# Minibinder design against intraflagellar transport protein 80 homolog

The target is intraflagellar transport protein 80 homolog.

Target sequence: MLRSTLAQQGTPVYSVAWGPDSEKVLYTSGKQLIIKPLQPNAKVLQWKAHDGVILKVDWNSVNDLILSAGEDCKYKVWDSYGRLLYSSQPHEYPVTSVAWALDGELFAVGS

Starting binder sequence: NNLRLGPGDSATGTPEEDDEFVRRHAAVLAEIEGLSEEVFAQLFTRPRARRLAERARAVYRELRQ

Predicted structure:
């Protein structure tokens, strides 16, 4: 992909979410997830989460769990430390939408 | 003044608290390389954030210059 020499140096962010109490922000960077705390000097957590570009995340403050979905045709559930709790079997198409129910007991997945 | 009295409305705050919310969140988000205004706006779905969204976008644009 060509970009102007002044316009953009980074990987596009496709999705963002607040963590509990809006003290951290979760965002996508290609195949990686990044958790950036608002607190200065706090450690940024970054890990490879999918084998394809990540398109959507959602972080539920009630259950403190993270959903991610992307071009590897999977959705995954993580804890707030980046530990994998569940990985779906591959769908036929990229997973483009995930969302927790507000109470964190259910979630929805779409393509 | 009435913004503080809405039932179930978590959007209440003093002018000083609103200013700090706007600055803190916009500053951190402006540091995120590759974050567009379209995606930035997705973070402002809660009542307090929605009320302050226009101000937050303005600060964000300024910091990204």
């Amino acid at each position: 992909m060509l970009r102007s020499t002044l316009a953009q140096q980074g990987t596009p962010v496709y999705s963002v979410a607040w963590g509990p109490d809006s003290e951290k922000v979760l965002y996508t960077s290609g195949k990686q997830l990044i958790i950036k705390p608002l607190q200065p000097n706090a450690k940024v957590l970054q890990w490879k989460a999918h084998d394809g570009v990540i398109l959507k995340v959602d972080w539920n403050s009630v259950n403190d769990l993270i959903l991610s979905a992307g071009e590897d045709c999977k959705y995954k559930v993580w804890d707030s430390y980046g530990r994998l709790l569940y990985s779906s079997q591959p769908h036929e198409y990229p997973v483009t939408s995930v969302a927790w129910a507000l109470d964190g007991e259910l979630f929805a997945v779409g393509s | 003044n009435n913004l503080r009295l809405g039932p179930g409305d978590s959007a209440t705050g003093t002018p000083e608290e609103d200013d700090e919310f706007v600055r803190r969140h916009a500053a951190v988000l402006a540091e995120i390389e590759g974050l567009s205004e379209e995606v930035f706006a997705q973070l402002f779905t809660r009542p307090r954030a929605r009320r302050l969204a226009e101000r937050a976008r303005a600060v964000y644009r300024e910091l990204r210059q």

All structures here, and all statements about a change in binding, come from computation rather than measurement.

## The binder's central loop and its flanking helices

The first variant, Glu33Met + Leu35Trp, alters the loop between the binder's first two helices, where Glu33 lies against target Gln9 and Leu35 against target Val13. Predicted binding is weaker, so the starting design remains the parent sequence. The variant cannot be placed reliably on the target. Tryptophan may be too bulky beside Val13, though losing the charge at position 33 could also matter.

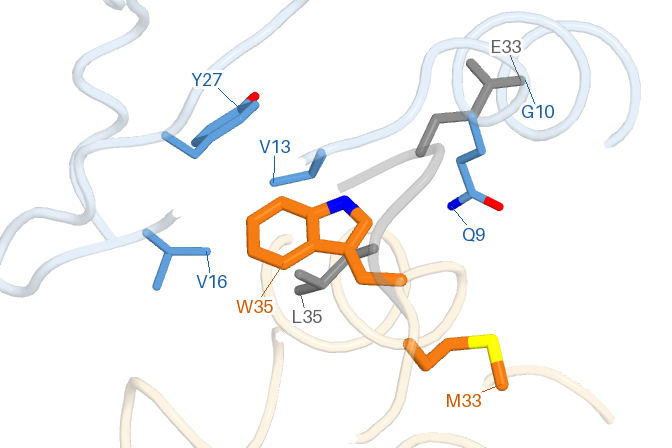
Glu33Met + Leu35Trp near target Gln9, Val13 and Tyr27, with old side chains in gray, new ones in orange and target residues in blue. Only one of the repeated predictions is pictured each time, with dashes for its possible hydrogen bonds; the text follows the consensus of the predictions, so the two can differ.

Glu33Ser + Arg46Ser shortens two charged binder residues: the glutamate beside target Gln9 and an arginine, in the loop after the second helix, that hydrogen bonds to target Ser22. The pair is predicted to destabilize the complex greatly. No dependable binding geometry emerges, and the cost cannot be assigned to either serine.

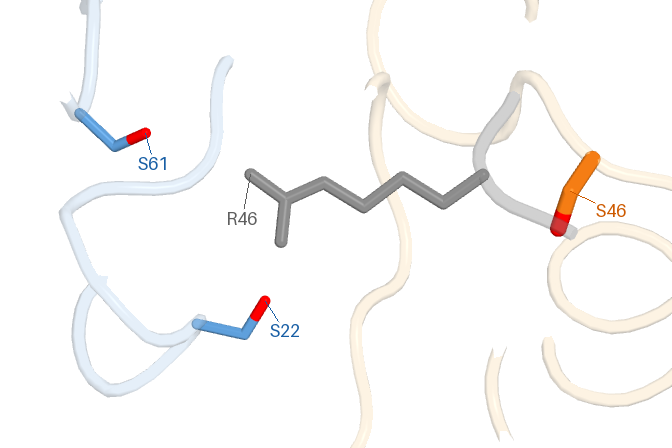
Arg46Ser overlaid on the parent pose, with target Ser22 and Ser61.

In Ile32Ala + Val39Gln, the binder's original isoleucine rests on target Tyr27 and Lys36, and its valine covers the target strand around Tyr14, Ser15 and Val16. This is a much poorer predicted binder, with no trustworthy new contacts. Alanine removes nonpolar surface and glutamine brings an amide that is costly to bury, so both plausibly erode hydrophobic packing.

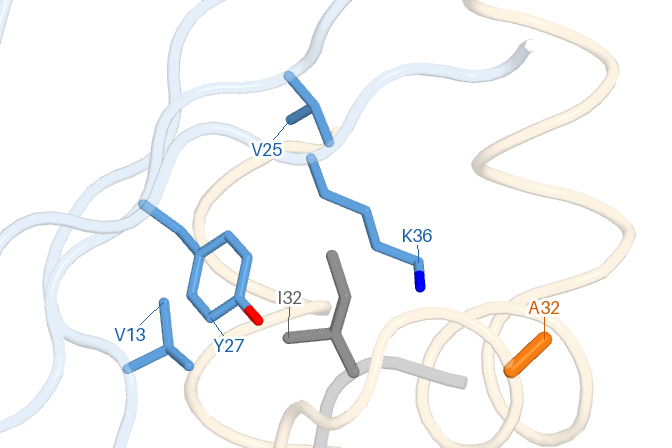
Ile32Ala on the parent pose, among target Val13, Val25, Tyr27 and Lys36.

Ile32Gln + Leu43Trp changes the same isoleucine along with binder Leu43, which sits against target Val16, Ala17 and Trp18 and makes a backbone hydrogen bond to Trp18. Predicted binding is far weaker, and the binder's position becomes uncertain. Glutamine may be too polar for the Tyr27 contact, or tryptophan's double ring too large for the space leucine fills.

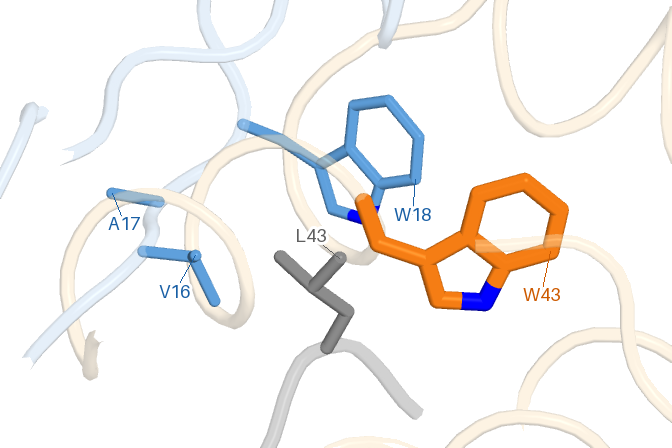
Leu43Trp superimposed on the parent pose beside target Val16, Ala17 and Trp18.

Val28Arg + Glu33Met replaces a first-helix valine that touches target Lys36 and Leu38, together with the glutamate next to target Gln9. The mutations are predicted to destabilize the complex severely. There is no reliable arrangement to inspect, but an arginine at position 28 would put positive charge near the target's lysine, a possible source of repulsion.

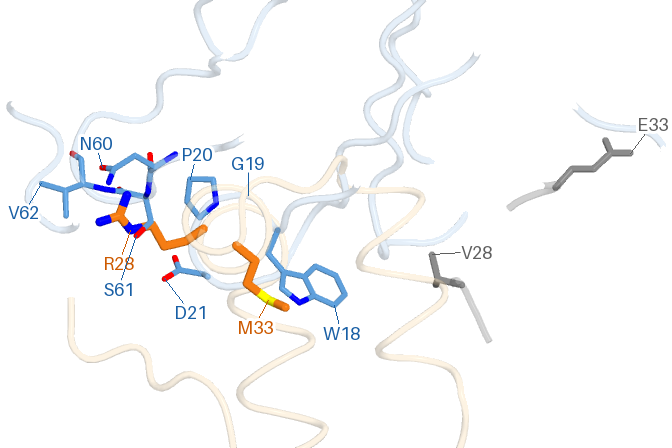
Val28Arg + Glu33Met laid over the parent pose, with target Trp18, Asp21 and Ser61 among the residues drawn.

Ile32Gln + Val39Trp returns to the binder residues that cover target Tyr27 and Lys36 and the stretch from Tyr14 to Val16. The result is a far poorer predicted binder whose placement is unresolved. A tryptophan may not fit where the second helix approaches the target strand, and the glutamine again makes a nonpolar contact polar.

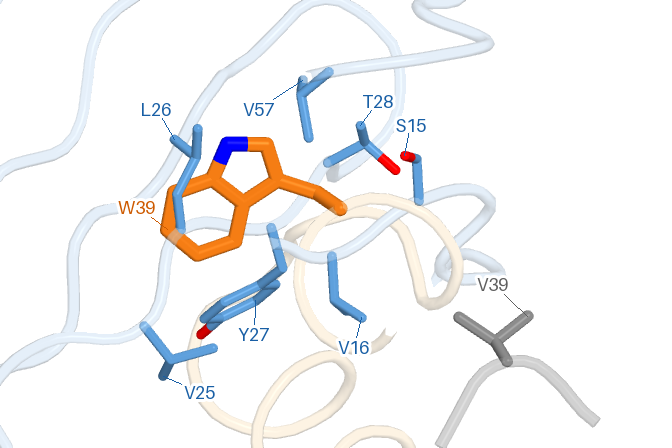
Val39Trp on the parent pose, near target Ser15, Val16, Val25 and Tyr27.

Val28Leu + Leu35Glu enlarges the binder side chain next to target Lys36 and Leu38 and puts an acid in place of the leucine on target Val13. Predicted binding is much weaker, and the new contacts are uncertain. A carboxylate against a hydrophobic valine seems the likelier problem, although the milder change at position 28 is not tested alone.

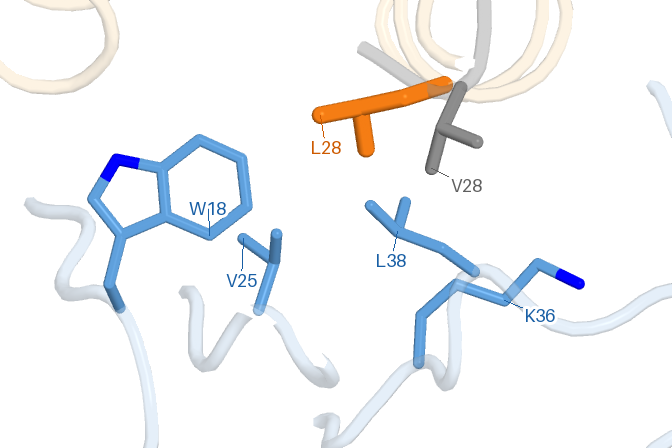
Val28Leu with target Trp18, Val25, Lys36 and Leu38.

Val28Ile + Ile32Phe keeps two binder positions hydrophobic while adding size; the original residues together cover target Tyr27, Lys36 and Leu38. This variant is predicted to destabilize the complex substantially and has no well-defined binding mode. The patch may therefore depend on side-chain shape as well as nonpolar character.

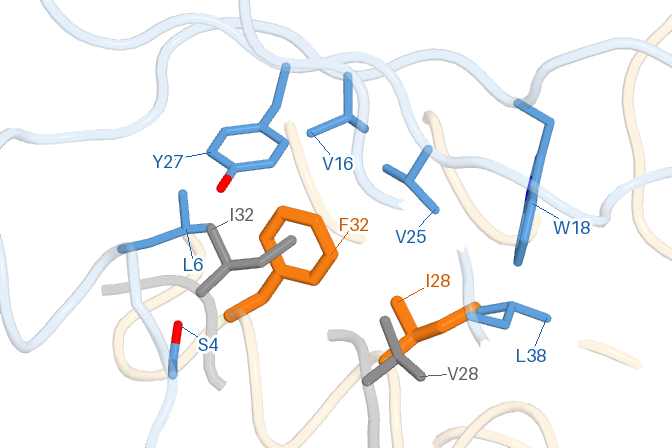
Val28Ile + Ile32Phe near target Trp18, Val25, Tyr27 and Leu38.

Glu33Leu + Gly34Tyr alters adjacent binder loop residues, the first touching target Gln9 and the second sharing a backbone-to-backbone hydrogen bond with target Val13. Predicted binding is far weaker, with no credible docked structure. Glycine adopts backbone angles that other residues find costly, and the loop may need that freedom to align with Val13.

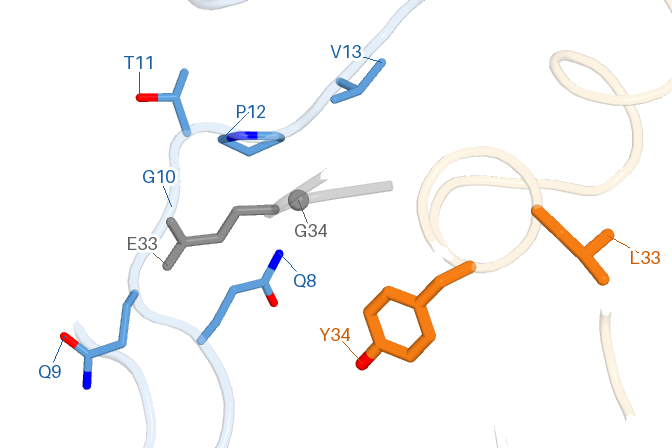
Glu33Leu + Gly34Tyr overlaid on the parent pose along target Gln8 through Val13.

Ile32Arg + Leu35Lys puts positive charges where the binder's aliphatic side chains meet target Tyr27, Lys36 and Val13. It is a much poorer predicted binder, and its orientation is unclear. Stripping water from charged groups on a largely nonpolar surface is probably unfavorable, and target Lys36 could also repel the arginine.

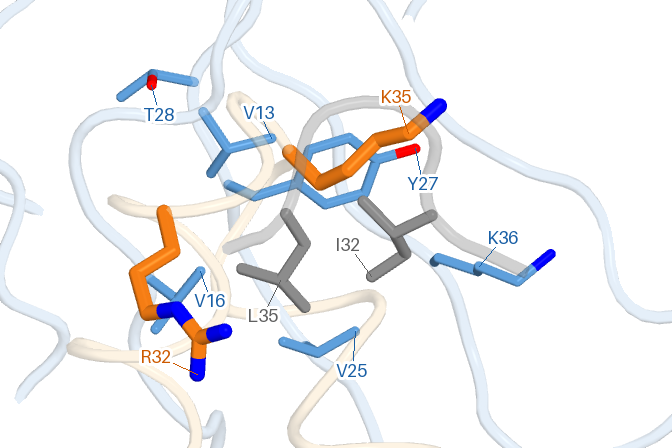
Ile32Arg + Leu35Lys on the parent pose, with target Val13, Tyr27 and Lys36.

Glu33Asn + Gly34Val revisits the binder's contact with target Gln9 and its backbone link to target Val13. The predicted effect is to destabilize the complex greatly, leaving no dependable contacts. Valine is smaller than the earlier tyrosine but branches next to the backbone, so the result again fits a need for glycine, without separating that from the change at position 33.

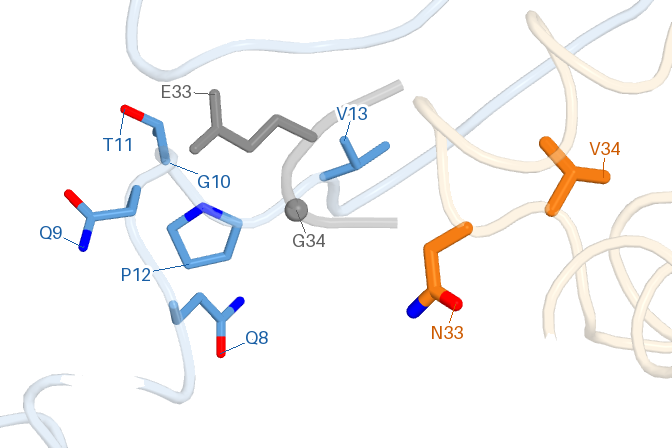
Glu33Asn + Gly34Val superimposed on the parent pose beside target Gln8 through Val13.

Ile32Phe + Leu35Met substitutes other nonpolar residues for the binder isoleucine on target Tyr27 and Lys36 and the leucine on target Val13. Predicted binding is much weaker, and the modelled placement is unreliable. Both variants containing Phe32 fare badly, which suggests that a ring fits poorly there, though each carries a second mutation.

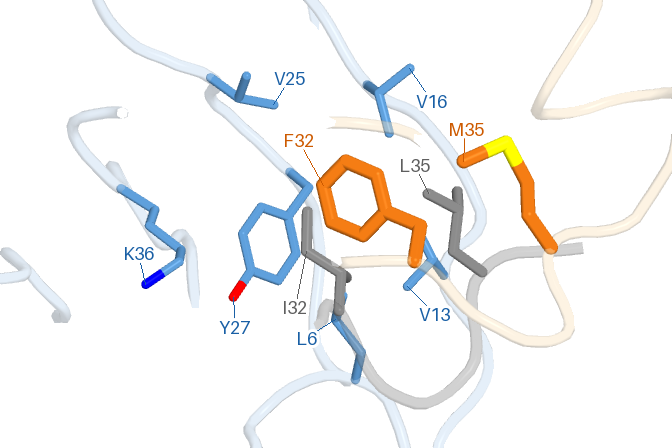
Ile32Phe + Leu35Met among target Val13, Val16, Tyr27 and Lys36.

Glu33His + Val39Tyr introduces rings at the binder positions facing target Gln9 and target Tyr14 through Val16. A far poorer predicted binder results, without a settled position on the target. Together with the glutamine and tryptophan variants, this hints that position 39 suits a compact nonpolar side chain.

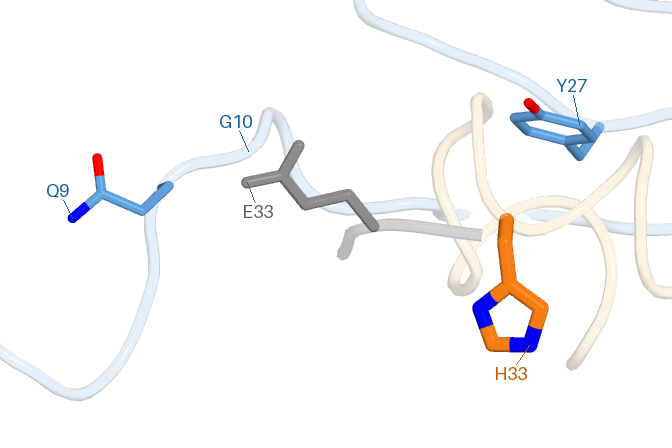
Glu33His on the parent pose, near target Gln9, Gly10 and Tyr27.

Glu31Gln + Leu43Thr neutralizes the binder glutamate that forms a salt bridge with target Lys36 and shortens the leucine lying on target Val16, Ala17 and Trp18. Together they are predicted to destabilize the complex severely. Replacement contacts cannot be established; loss of the charge pair, reduced hydrophobic coverage or both could be responsible.

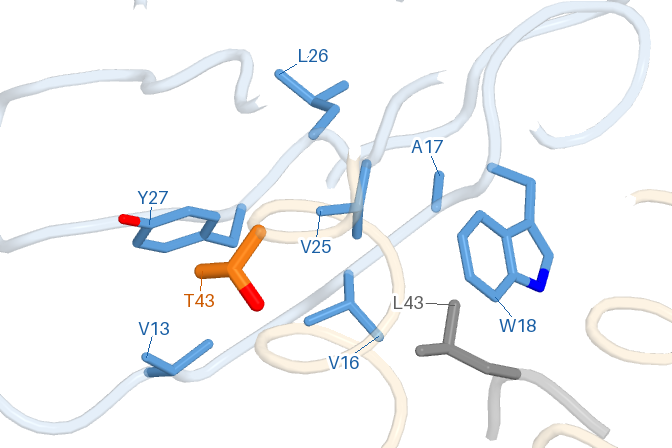
Leu43Thr laid over the parent pose, with target Val16, Ala17, Trp18 and Val25.

Ile32Met + Glu33Tyr exchanges the binder's branched side chain at target Tyr27 and Lys36 for a flexible one, and its acid at target Gln9 for an aromatic. Predicted binding is far weaker, and the structure is too uncertain to explain why. Methionine may fail to reproduce isoleucine's shape. The parent sequence is still the starting design.

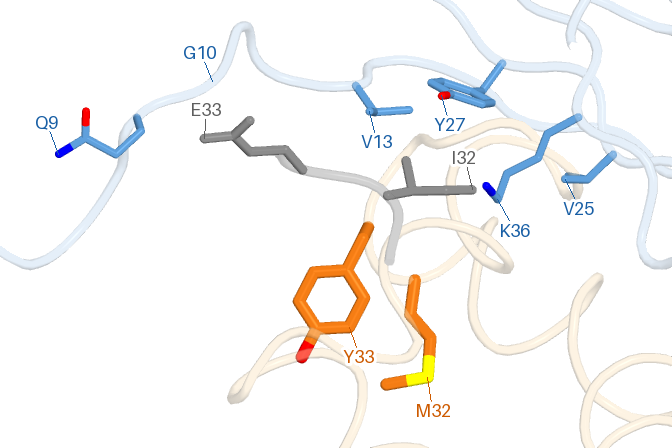
Ile32Met + Glu33Tyr on the parent pose, beside target Gln9, Tyr27 and Lys36.

## The surface around target Trp18

His25Phe + Leu43Phe changes one residue in each of the binder's first two helices. His25 touches target Trp18 and Leu38, while Leu43 touches target Val16, Ala17 and Trp18. Predicted binding is much stronger, and this variant becomes the parent sequence.

Both phenylalanines lie against Trp18. Phe43 keeps the Val16 contact and the backbone hydrogen bond to Trp18, and reaches target Val25 in place of Ala17, while binder Leu29 loses its contact with Val25. Phe25 does not retain the Leu38 contact, but binder Phe21 now meets both Trp18 and Leu38, and binder Arg24 meets target Pro40. The gain probably comes from aromatic rings burying the tryptophan and nearby valines more fully, though neither mutation can be credited alone.

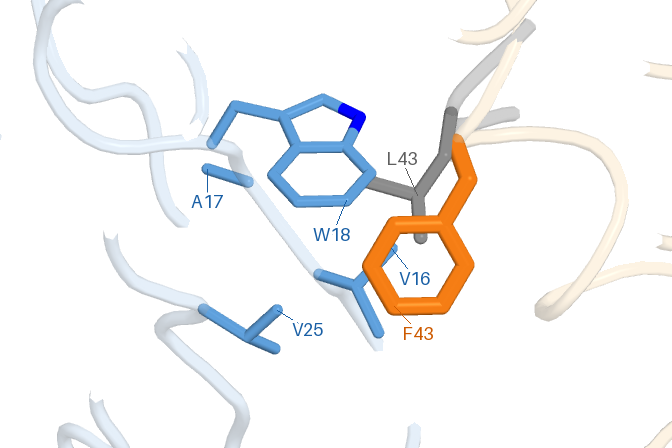
Leu43Phe with target Val16, Ala17, Trp18 and Val25.

Gly8Glu + Phe43Ile replaces a binder loop glycine that only grazes target Asp21, and the phenylalanine spanning target Val16, Trp18 and Val25. Relative to the new parent sequence, it is a much poorer predicted binder and is not kept.

Glu8 makes no persistent target contact, and Ile43 retains only Val16, losing the hydrogen bond to Trp18 as well. The binder shifts: its Gly6 gains a backbone hydrogen bond to target Ser22 and its Phe44 meets Trp18, but its Val28, Val39 and Gln42 lose contacts with target Val25, Ser15 and Val16, respectively. Isoleucine probably lacks the reach to bridge this patch, although a cost from Glu8 cannot be excluded.

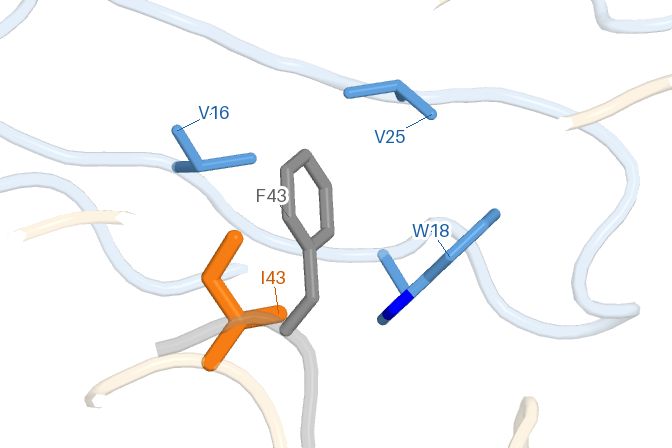
Phe43Ile beside target Val16, Trp18 and Val25.

## The target loop around Ser22

Arg46Ser + Ala56Leu is made on the parent sequence carrying Phe25 and Phe43. Here binder Arg46 rests on target Trp18 and hydrogen bonds to target Ser61 and the backbone of target Trp18 and Gly19; Ala56, in the binder's third helix, has no lasting target contact. The pair is predicted to stabilize the complex, and both mutations are kept.

Ser46 still touches Trp18 and hydrogen bonds to target Ser22, while Leu56 makes no steady contact. A short hydroxyl side chain may be cheaper to hold in place than a long arginine, and leucine might support the binder's own fold, but the contacts do not settle which matters. Arg46Ser also appears in the much poorer predicted binder with Glu33Ser, so the accompanying mutation or the surrounding interface evidently matters.

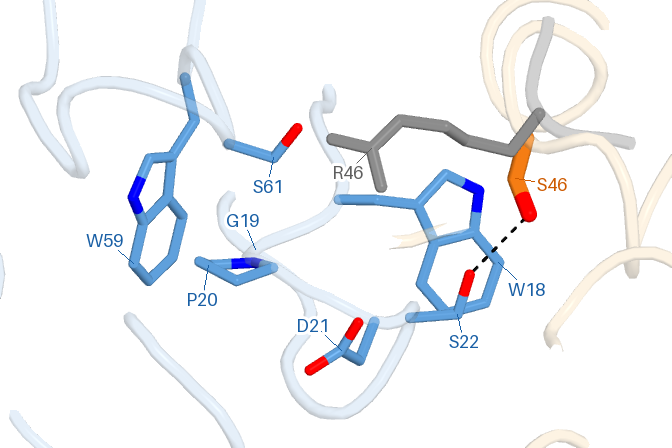
Arg46Ser near target Trp18, Gly19, Ser22 and Ser61.

## The interface as a whole

The best design carries His25Phe + Leu43Phe + Arg46Ser + Ala56Leu, and its predicted binding is much stronger than that of the starting design, with a confidently modelled interface.

Final binder sequence: NNLRLGPGDSATGTPEEDDEFVRRFAAVLAEIEGLSEEVFAQFFTSPRARRLAERLRAVYRELRQ

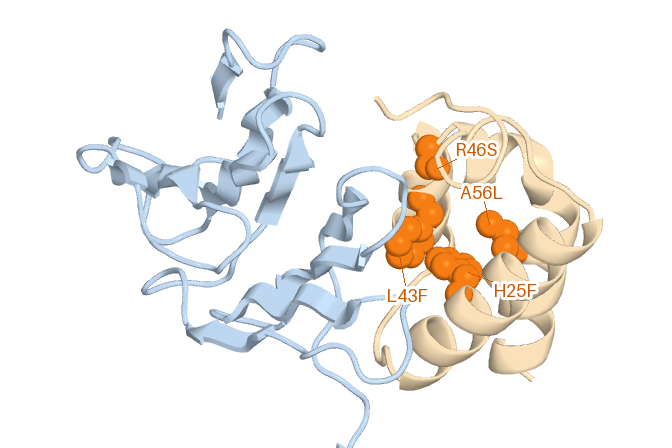
The final complex, with the target in pale blue, the binder in pale orange and the side chains that differ from the start as orange spheres.

The predictions favor an aromatic cluster around target Trp18, supplied by binder Phe21, Phe25 and Phe43. At position 43, phenylalanine spans target Val16, Trp18 and Val25, whereas variants with isoleucine, threonine or tryptophan are much poorer predicted binders. At the edge of this cluster, a small polar residue at binder position 46 can hydrogen bond to target Ser22.

Elsewhere they favor keeping the binder's aliphatic side chains: Val28 on target Val25, Lys36 and Leu38, Ile32 on target Tyr27, Leu35 on target Val13, and Val39 along target Val13 to Ser15. Polar links complete the modelled interface, joining binder Glu31 to target Lys36, binder Arg24 to target Gln39, and binder Gly34 and Gln42 to the target backbone at Val13 and Val16, respectively.

The predictions argue against adding charge, polarity or bulk at those aliphatic positions, shrinking Ile32, or replacing Gly34. No variant that replaces binder Glu31 or Glu33 improves predicted binding either, although Glu33 is not among the final contacts. Because every variant changes two residues, these preferences are best read as a pattern: preserve the central loop and its close nonpolar fit, and build aromatic packing around target Trp18.